# Substitutions in a minibinder against a Reinekea response regulator

The target is a probable two-component response regulator from Reinekea, or possibly one domain of it.

Target sequence: MTAIEYAHIALVEDDQSLATLTSDFLTREGYRVTHYAEGASALKHIPEAKPDCVLLDIMLPGLDGIELCRQLRSRYSGPVIFLTAKGEALDEILGLEVGGDAYLAKPIEPRRLLAHLRAQLRRTATPTTTETESTSVFRIDEQRECIYLNDDPLSLSNPEYRLLQLLLGSEQRVINRDDIMLAVRGIEHDGISRTVDILISDLRKKLPDADWIKTIRGKGYLWEGPQ

Starting binder: GMREPRRETYRLLAQLLRGEEIPEEEIERRIEVIERVIEREAPSDRAMLRRIKTDVKQVKEYANFFESEGVEIRPEFYEALRRIEEILARQ

The two are predicted to dock like this:
Amino acid sequence: MTAIEYAHIALVEDDQSLATLTSDFLTREGYRVTHYAEGASALKHIPEAKPDCVLLDIMLPGLDGIELCRQLRSRYSGPVIFLTAKGEALDEILGLEVGGDAYLAKPIEPRRLLAHLRAQLRRTATPTTTETESTSVFRIDEQRECIYLNDDPLSLSNPEYRLLQLLLGSEQRVINRDDIMLAVRGIEHDGISRTVDILISDLRKKLPDADWIKTIRGKGYLWEGPQ
Amino acid sequence: GMREPRRETYRLLAQLLRGEEIPEEEIERRIEVIERVIEREAPSDRAMLRRIKTDVKQVKEYANFFESEGVEIRPEFYEALRRIEEILARQ
């Protein structure tokens, strides 16, 4: 037995055969899986089930996966990984706009799926209460990829974490949109400038003062909040 | 009653990959039915054929992963996979 405690994964996939194989794979890797074949059922039940991560097919019949994620985000703040058709770059952009955390093209490469799951679950793990003494308002726990504001953990998506980490480390320099996109997207995403503006907007909503992030028109963004 | 060759192709390969014991004659029978339905329908439904090919690639990704982790995969899986790939290649 390789695990005593299983993370709970919600799999939203209308193709029953693919869902079965994916569930079997994840179960073999030590996860507990609940499968939802329809977007409406997923939207109704995921907030109550509170899974540790959602795997969400963008191409669902009826309510598509991007719209599902938008509606789900009001009641579920855990990680969402989109499963996409190959060549659907627009879906990646729209997914970031609605709060998705990562994207995997089909056919799904199992090692990449596991890597993304492990990364997302690491970010949502309850931090150890042992604190390093700090004089700054923000504390970054790089191992858990989370940021604390006055000892309270911020509820950030992975792109929002990376963005805030970048801004806090900018030494009060203006950070242009291309550098933000590079830091946030990593190696698996193409960036379009508009996506950065949406991430900035979402991050502002999670800070006590939206004016801590200043727009420098034509150049980028500047951190004007506490350190 | 195999009316959806996509579903039946994926189901057979997934069962064998999971290590389910299926009698050889049952495997052969299911592949023969899959073959007949694909040959009948592929000329007029090329989208179905593409979806089946994508499903087979997905099964191969899982199989490659399990092999790389040292999981022993039954020979029946590889024989069924080879047979199904030959059927698809003829279309």
């Amino acid at each position: 037995m390789t695990a005593i405690e299983y993370a709970h994964i919600a799999l939203v996939e209308d193709d029953q055969s693919l869902a079965t194989l994916t569930s079997d794979f994840l179960t073999r890797e030590g996860y507990r899986v609940t499968h939802y074949a329809e977007g409406a059922s997923a939207l109704k039940h995921i907030p109550e089930a509170k899974p540790d991560c959602v795997l969400l097919d963008i191409m669902l019949p009826g309510l598509d996966g991007i719209e599902l994620c938008r509606q789900l985000r009001s009641r579920y703040s855990g990680p969402v990984i989109f499963l996409t058709a190959k060549g659907e770059a627009l879906d990646e952009i729209l997914g970031l706009e609605v709060g998705g955390d990562a994207y995997l093209a089909k056919p799904i490469e199992p090692r990449r799926l596991l890597a993304h799951l492990r990364a997302q679950l690491r970010r949502t793990a309850t931090p150890t209460t042992t604190e390093t003494e700090s004089t700054s308002v923000f504390r970054i726990d790089e191992q858990r990829e989370c940021i604390y504001l006055n000892d309270d953990p911020l509820s950030l998506s992975n792109p929002e974490y990376r963005l805030l980490q970048l801004l806090l480390g900018s030494e009060q320099r203006v950070i242009n949109r291309d550098d933000i996109m590079l830091a946030v997207r990593g190696i698996e995403h193409d960036g379009i400038s508009r996506t950065v503006d949406i991430l900035i907007s979402d991050l502002r909503k999670k800070l006590p003062d939206a004016d801590w992030i200043k727009t420098i028109r034509g150049k980028g963004y500047l951190w004007e909040g506490p350190q | 009653g195999m009316r959806e060759p996509r579903r039946e192709t994926y189901r057979l390969l997934a069962q064998l990959l999971r290590g389910e014991e299926i009698p050889e004659e049952e495997i052969e029978r299911r592949i023969e039915v899959i073959e007949r339905v694909i040959e009948r329908e592929a000329p007029s439904d090329r989208a179905m054929l593409r979806r089946i090919k994508t499903d087979v690639k997905q099964v191969k990704e899982y199989a490659n992963f399990f092999e790389s982790e040292g999981v022993e995969i039954r020979p029946e899986f590889y024989e069924a996979l080879r047979r199904i790939e030959e059927i698809l290649a003829r279309q």

All structures and outcomes described here are computed from models of the binding interface, not measured.

## Lys57 to Glu and Tyr62 to Phe

What happens when the binder's third helix takes Lys57 to Glu and Tyr62 to Phe?

Predicted affinity increases, and this variant becomes the incumbent, the design on which further substitutions are made. The starting binder cannot be placed reliably on the target. Now Phe62 nestles among the target's Leu21, Thr22, Phe25 and Pro110, while Glu57 rests against target Pro107. Such a largely nonpolar patch plausibly prefers a ring without a hydroxyl, but this round cannot separate the two substitutions.

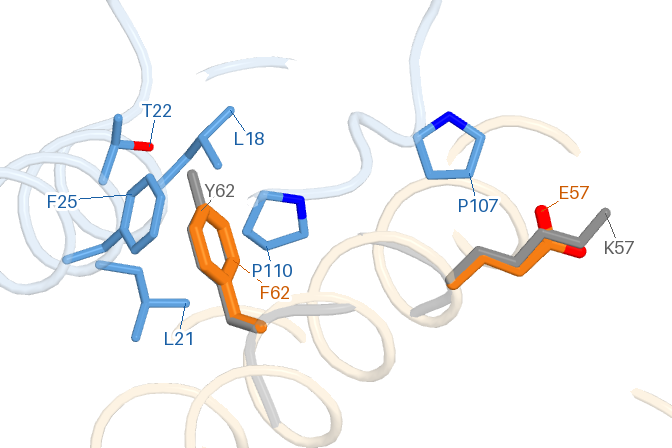
Tyr62 to Phe and Lys57 to Glu, with the old binder laid onto the new pose, old side chains gray, new ones orange, and target residues including Leu21, Phe25 and Pro107 blue. Dashes in these pictures mark polar contacts in a single prediction; the text goes by what most predictions agree on, which may be fewer bonds.

## Ala14 to Met, Phe62 to Ser and Glu69 to Ala

How does the binder fare with Ala14 to Met in its first helix, plus Phe62 to Ser and Glu69 to Ala in its third?

It is predicted to bind far worse, and its placement becomes uncertain. In the incumbent, Ala14 touches target Leu21, Phe62 fills the nonpolar patch, and Glu69 forms a salt bridge with target Arg111. Added bulk at the first site, a missing ring at the second or a lost charge at the third could each contribute.

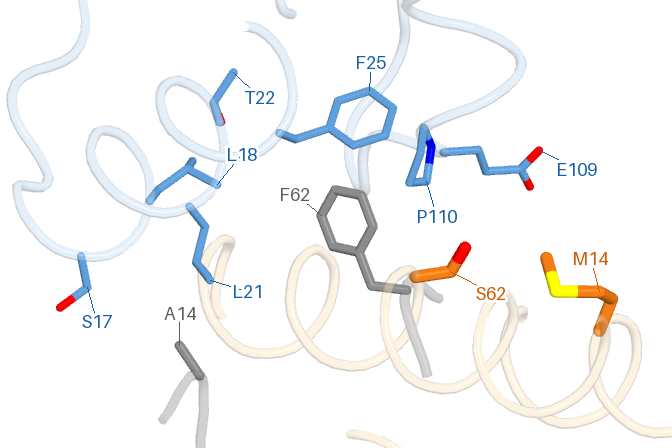
Phe62 to Ser and Ala14 to Met, with target Leu18, Leu21, Phe25 and Pro110.

## Gln58 to Phe

What does Gln58 to Phe, in the binder's third helix, do alone?

Predicted affinity decreases sharply. Gln58 lies against the target's loop residues Pro107 and Ile108 and hydrogen bonds to the Ile108 backbone. With phenylalanine, no dependable binding arrangement emerges. The site seems to suit a slim, flexible side chain with a polar tip more than a rigid ring.

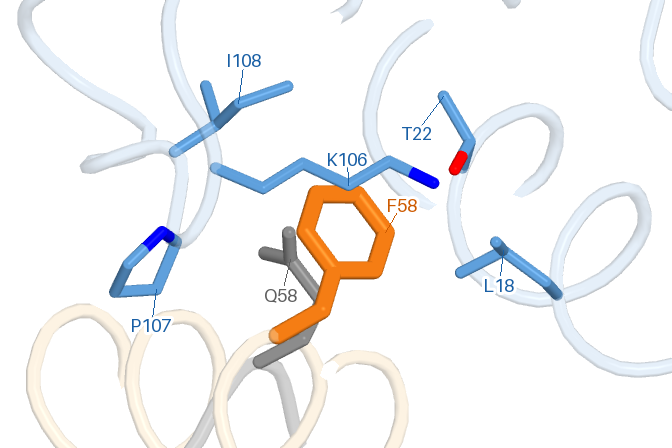
Gln58 to Phe, with target Leu18, Pro107 and Ile108.

## Ala14 to Leu and Gln58 to Arg

What follows from pairing Ala14 to Leu with Gln58 to Arg in the binder?

The pair is predicted to bind far worse, and the model cannot settle its position. Leucine may crowd target Leu21, while arginine replaces the amide at the target loop with a longer, positive group near target Lys106. Either could be responsible.

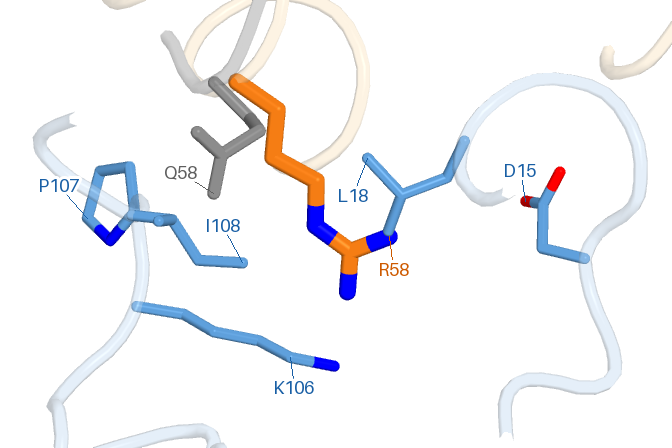
Gln58 to Arg, with target Asp15, Lys106, Pro107 and Ile108.

## Glu61 to Gln

How does the binder respond to Glu61 to Gln in its third helix?

Predicted affinity is essentially unchanged, so the incumbent keeps Glu61. Both side chains only graze the target stretch from Pro107 to Pro110. Removing a negative charge near target Glu109 might seem useful, but the contact is probably too light to matter.

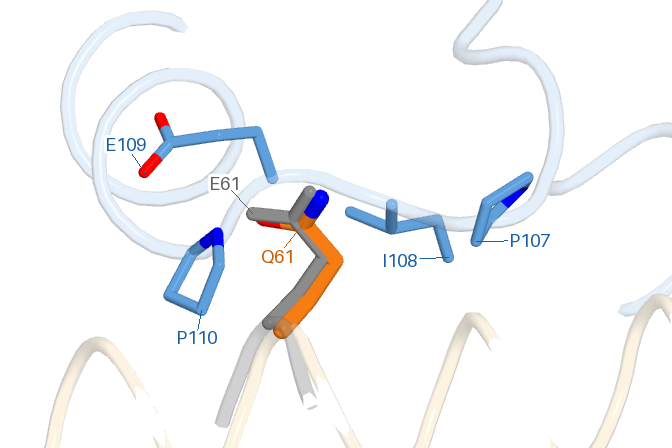
Glu61 to Gln, with target Pro107, Ile108, Glu109 and Pro110.

## Thr54 to Arg, Glu57 to Phe and Glu69 to Tyr

What if the binder's third helix takes Thr54 to Arg, Glu57 to Phe and Glu69 to Tyr?

A large decrease in predicted affinity follows, with no trustworthy placement. The incumbent's Thr54 brushes target Lys106 and Pro107, so arginine there may meet a like charge. Phenylalanine alters the surface offered to Pro107, and tyrosine cannot keep the salt bridge to target Arg111. Their separate costs are unknown.

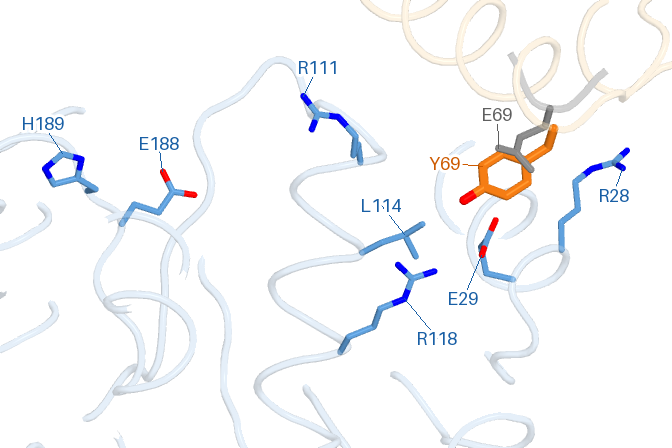
Glu69 to Tyr, with target Arg28, Glu29, Arg111 and Leu114.

## Phe62 to Trp

What is the effect of Phe62 to Trp in the binder?

The variant is predicted to bind far worse and no longer docks convincingly. The space among target Leu21, Thr22, Phe25 and Pro110 apparently accommodates a phenyl ring but not the larger indole. Being aromatic does not seem to be enough.

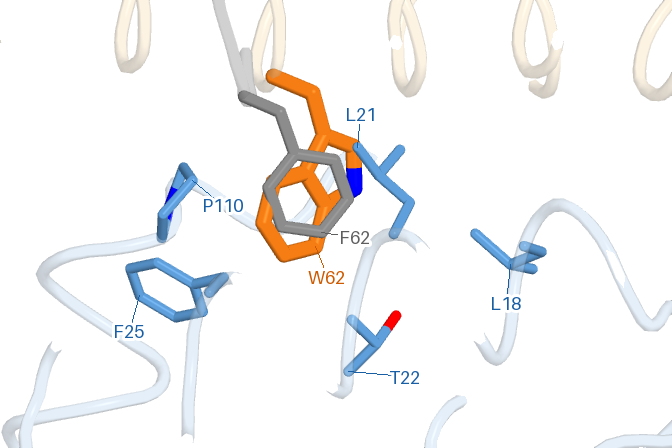
Phe62 to Trp, with target Leu21, Thr22, Phe25 and Pro110.

## Arg11 to Thr

What comes of Arg11 to Thr in the binder's first helix?

Predicted binding stays about the same, and Arg11 remains. Arginine only skims target Ser17, whereas threonine hydrogen bonds to it. The new bond may merely replace bonds that both hydroxyls would otherwise make with water.

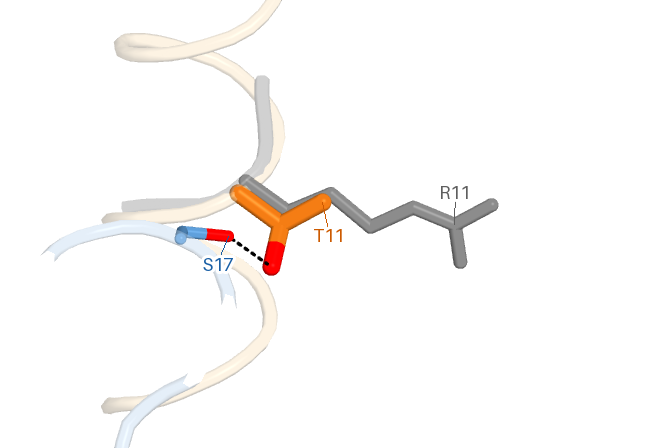
Arg11 to Thr, with target Ser17.

## Ala14 to Phe

How does Ala14 to Phe alone compare with the incumbent?

It is predicted to bind worse. The methyl group of binder Ala14 sits against target Leu21, and with a ring in its place the binder's position becomes doubtful. The helices probably approach too closely for a large side chain, which also fits the rounds containing methionine and leucine here.

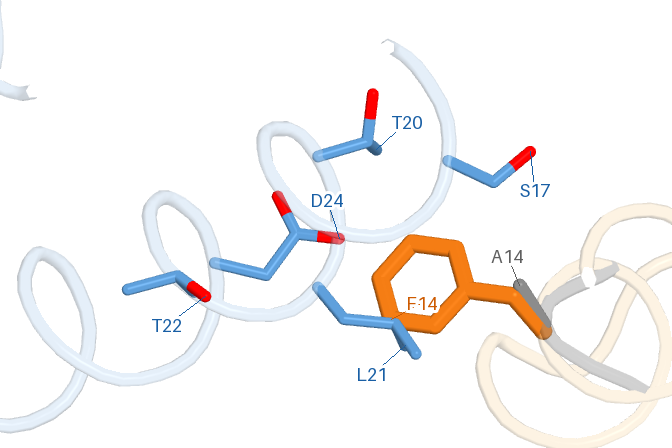
Ala14 to Phe, with the variant laid onto the earlier design's pose beside target Ser17, Thr20, Leu21 and Asp24.

## Arg11 to Gln, Glu61 to His and Phe62 to Asp

Where do Arg11 to Gln, Glu61 to His and Phe62 to Asp leave the binder?

Its predicted affinity decreases greatly, and the modelled complex is unreliable. Binder positions 11 and 61 make only light contact and have each tolerated another substitution. Suspicion therefore falls on Asp62, which would put a charge in the nonpolar patch, though this round does not isolate it.

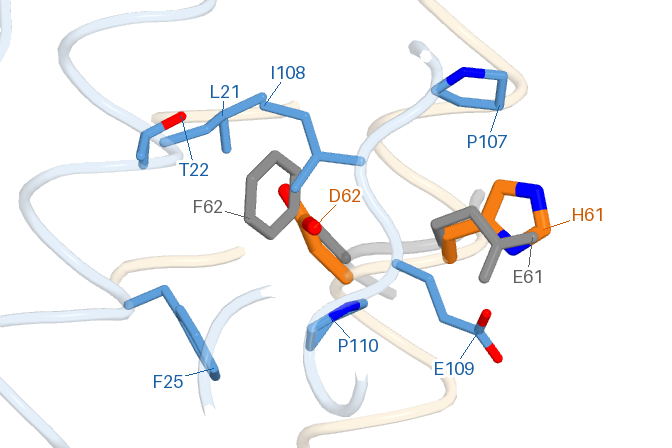
Phe62 to Asp and Glu61 to His, with target Leu21, Phe25, Glu109 and Pro110.

## Phe65 to Tyr

What does Phe65 to Tyr do in the binder's third helix?

Predicted affinity increases greatly, and Tyr65 joins Glu57 and Phe62 in the incumbent. Phe65 contacts the target's Phe25, Glu29, Pro110, Arg111 and Leu114. Tyrosine stays against Phe25 and Pro110, meets target Arg28 and hydrogen bonds to Glu29. This site mixes nonpolar and charged groups, so the hydroxyl likely gives the carboxylate a partner that a bare ring cannot supply.

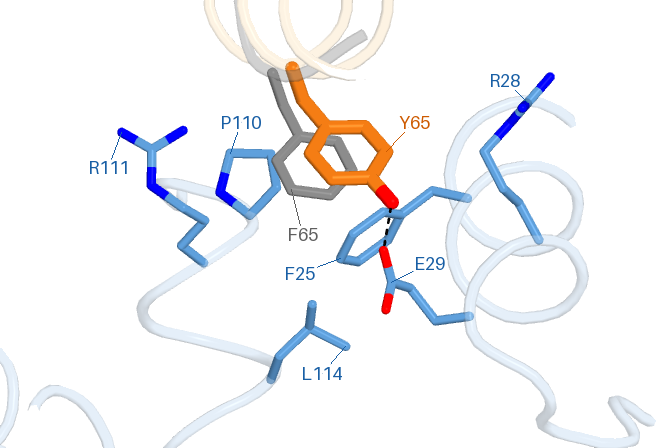
Phe65 to Tyr, with target Phe25, Arg28, Glu29 and Pro110.

## Arg51 to Asn, Thr54 to Glu and Gln58 to Trp

How do Arg51 to Asn, Thr54 to Glu and Gln58 to Trp, all in the binder's third helix, play out?

The result is predicted to bind far worse. Neither residue at position 51 holds a consistent target contact. Thr54 leans on target Lys106, whereas Glu54 only brushes target Ala85, Lys86 and Pro107. Trp58 keeps the backbone hydrogen bond to target Ile108 but trades target Leu18 for Lys106.

Elsewhere, binder Arg7 gains a salt bridge with target Asp15, while binder Arg6 approaches the like charge of Lys106. The binder may sit less snugly overall, and the Ile108 bond alone does not preserve predicted affinity.

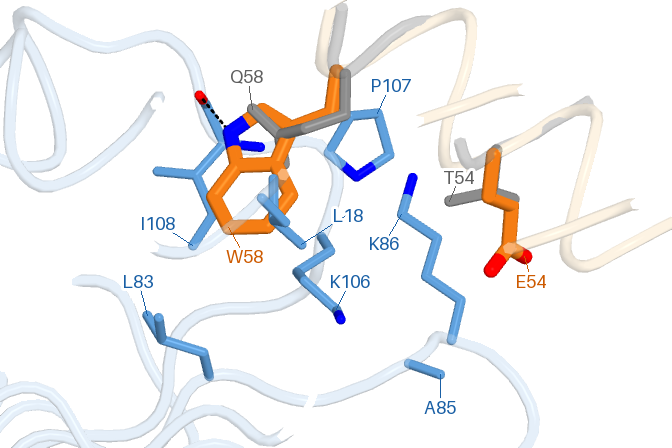
Gln58 to Trp and Thr54 to Glu, with target Leu18, Ala85, Lys86, Lys106 and Ile108.

## Tyr10 to Phe and Gln58 to Phe

What happens when Tyr10 to Phe, in the binder's first helix, accompanies Gln58 to Phe?

Predicted affinity decreases steeply. Phe58 still touches target Leu18, Pro107 and Ile108 but loses the backbone hydrogen bond. Position 10 keeps Leu18 and shifts from target Asp15 to Ser17, while binder Ala14 and Arg18 both lose contact with target Leu21. Phe58 is the likelier cause, given its earlier effect alone.

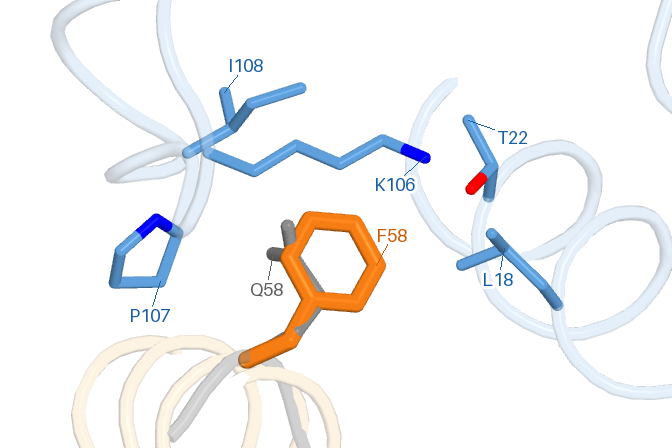
Gln58 to Phe, with target Leu18, Lys106, Pro107 and Ile108.

## Arg18 to Lys

How does Arg18 to Lys in the first helix affect the binder?

It is predicted to bind worse. Both residues form a salt bridge with target Asp24, but only arginine also lies against target Thr20 and Leu21. Its longer, broader side chain seems to contribute packing as well as charge.

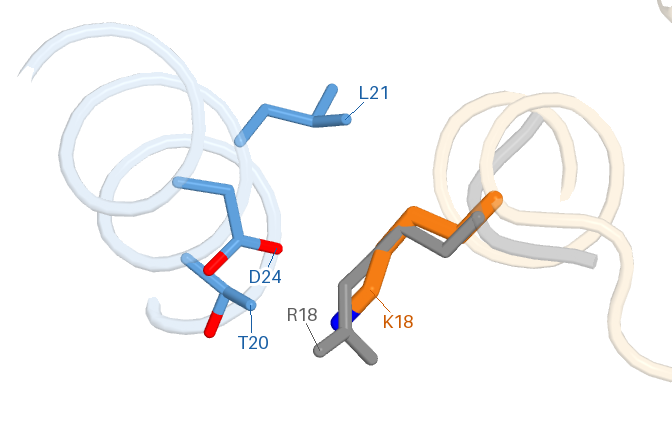
Arg18 to Lys, with target Thr20, Leu21 and Asp24.

## Tyr10 to Ile, Thr54 to Gln and Val71 to Phe

What results from the binder substitutions Tyr10 to Ile, Thr54 to Gln and, in the loop after the third helix, Val71 to Phe?

The variant is predicted to bind far better, and all three are kept. Phe71 rests against target Arg28, which valine scarcely reaches, and aromatic rings generally pair well with arginine. Ile10 retains the contacts with target Asp15 and Leu18, and Gln54 the contact with target Lys106.

Binder Arg6 also gains a salt bridge with target Asp14, and binder Asp55 meets Leu18, although binder Arg51 nears the like charge of Lys106. The gain may be spread across the interface, and no single substitution can be credited.

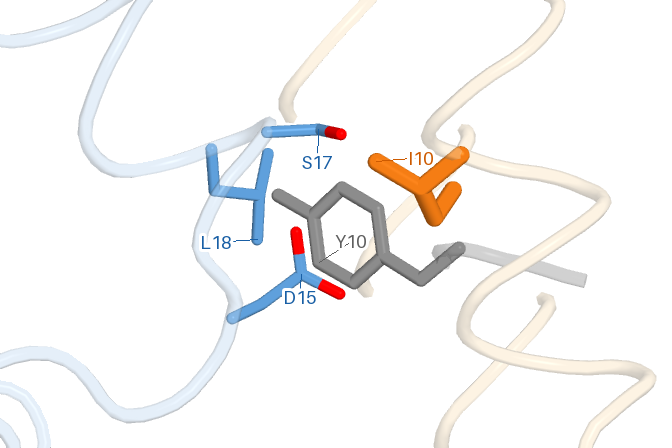
Tyr10 to Ile, with target Asp15, Ser17 and Leu18.

## What this target wants from a binder

The best design is this last incumbent, predicted to bind far better than the start. It carries Tyr10 to Ile, Thr54 to Gln, Lys57 to Glu, Tyr62 to Phe, Phe65 to Tyr and Val71 to Phe.

Final binder: GMREPRRETIRLLAQLLRGEEIPEEEIERRIEVIERVIEREAPSDRAMLRRIKQDVEQVKEFANYFESEGFEIRPEFYEALRRIEEILARQ

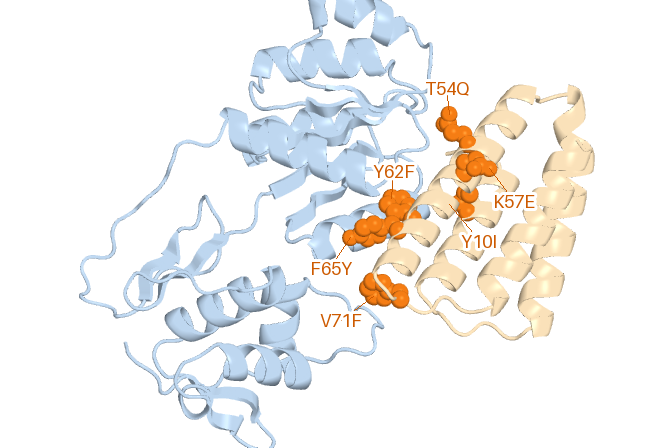
The whole final complex, with the target pale blue, the binder pale orange and side chains that differ from the start as orange spheres.

The predictions favor an interface centred on the binder's third helix. Phe62 supplies a plain ring for the patch around target Leu21, Phe25 and Pro110, and Tyr65 adds a ring whose hydroxyl reaches target Glu29. Of the residues tried at binder position 58, only glutamine is seen both to touch target Leu18 and to bond with the Ile108 backbone.

On the binder's first helix, they favor a small Ala14 against target Leu21, and Arg18 for both packing and charge pairing with target Asp24. Binder Ile10, Gln54 and Phe71 are favored as a set. The final model also has salt bridges from binder Arg6 to target Asp14, binder Arg51 to target Asp14 and Asp57, and binder Glu69 to target Arg111, though none is tested alone.

Binder positions 11 and 61 appear more forgiving. The predictions argue against bulk at 14, lysine at 18, aromatic residues or probably arginine at 58, and a larger ring or probably a small polar or charged side chain at 62.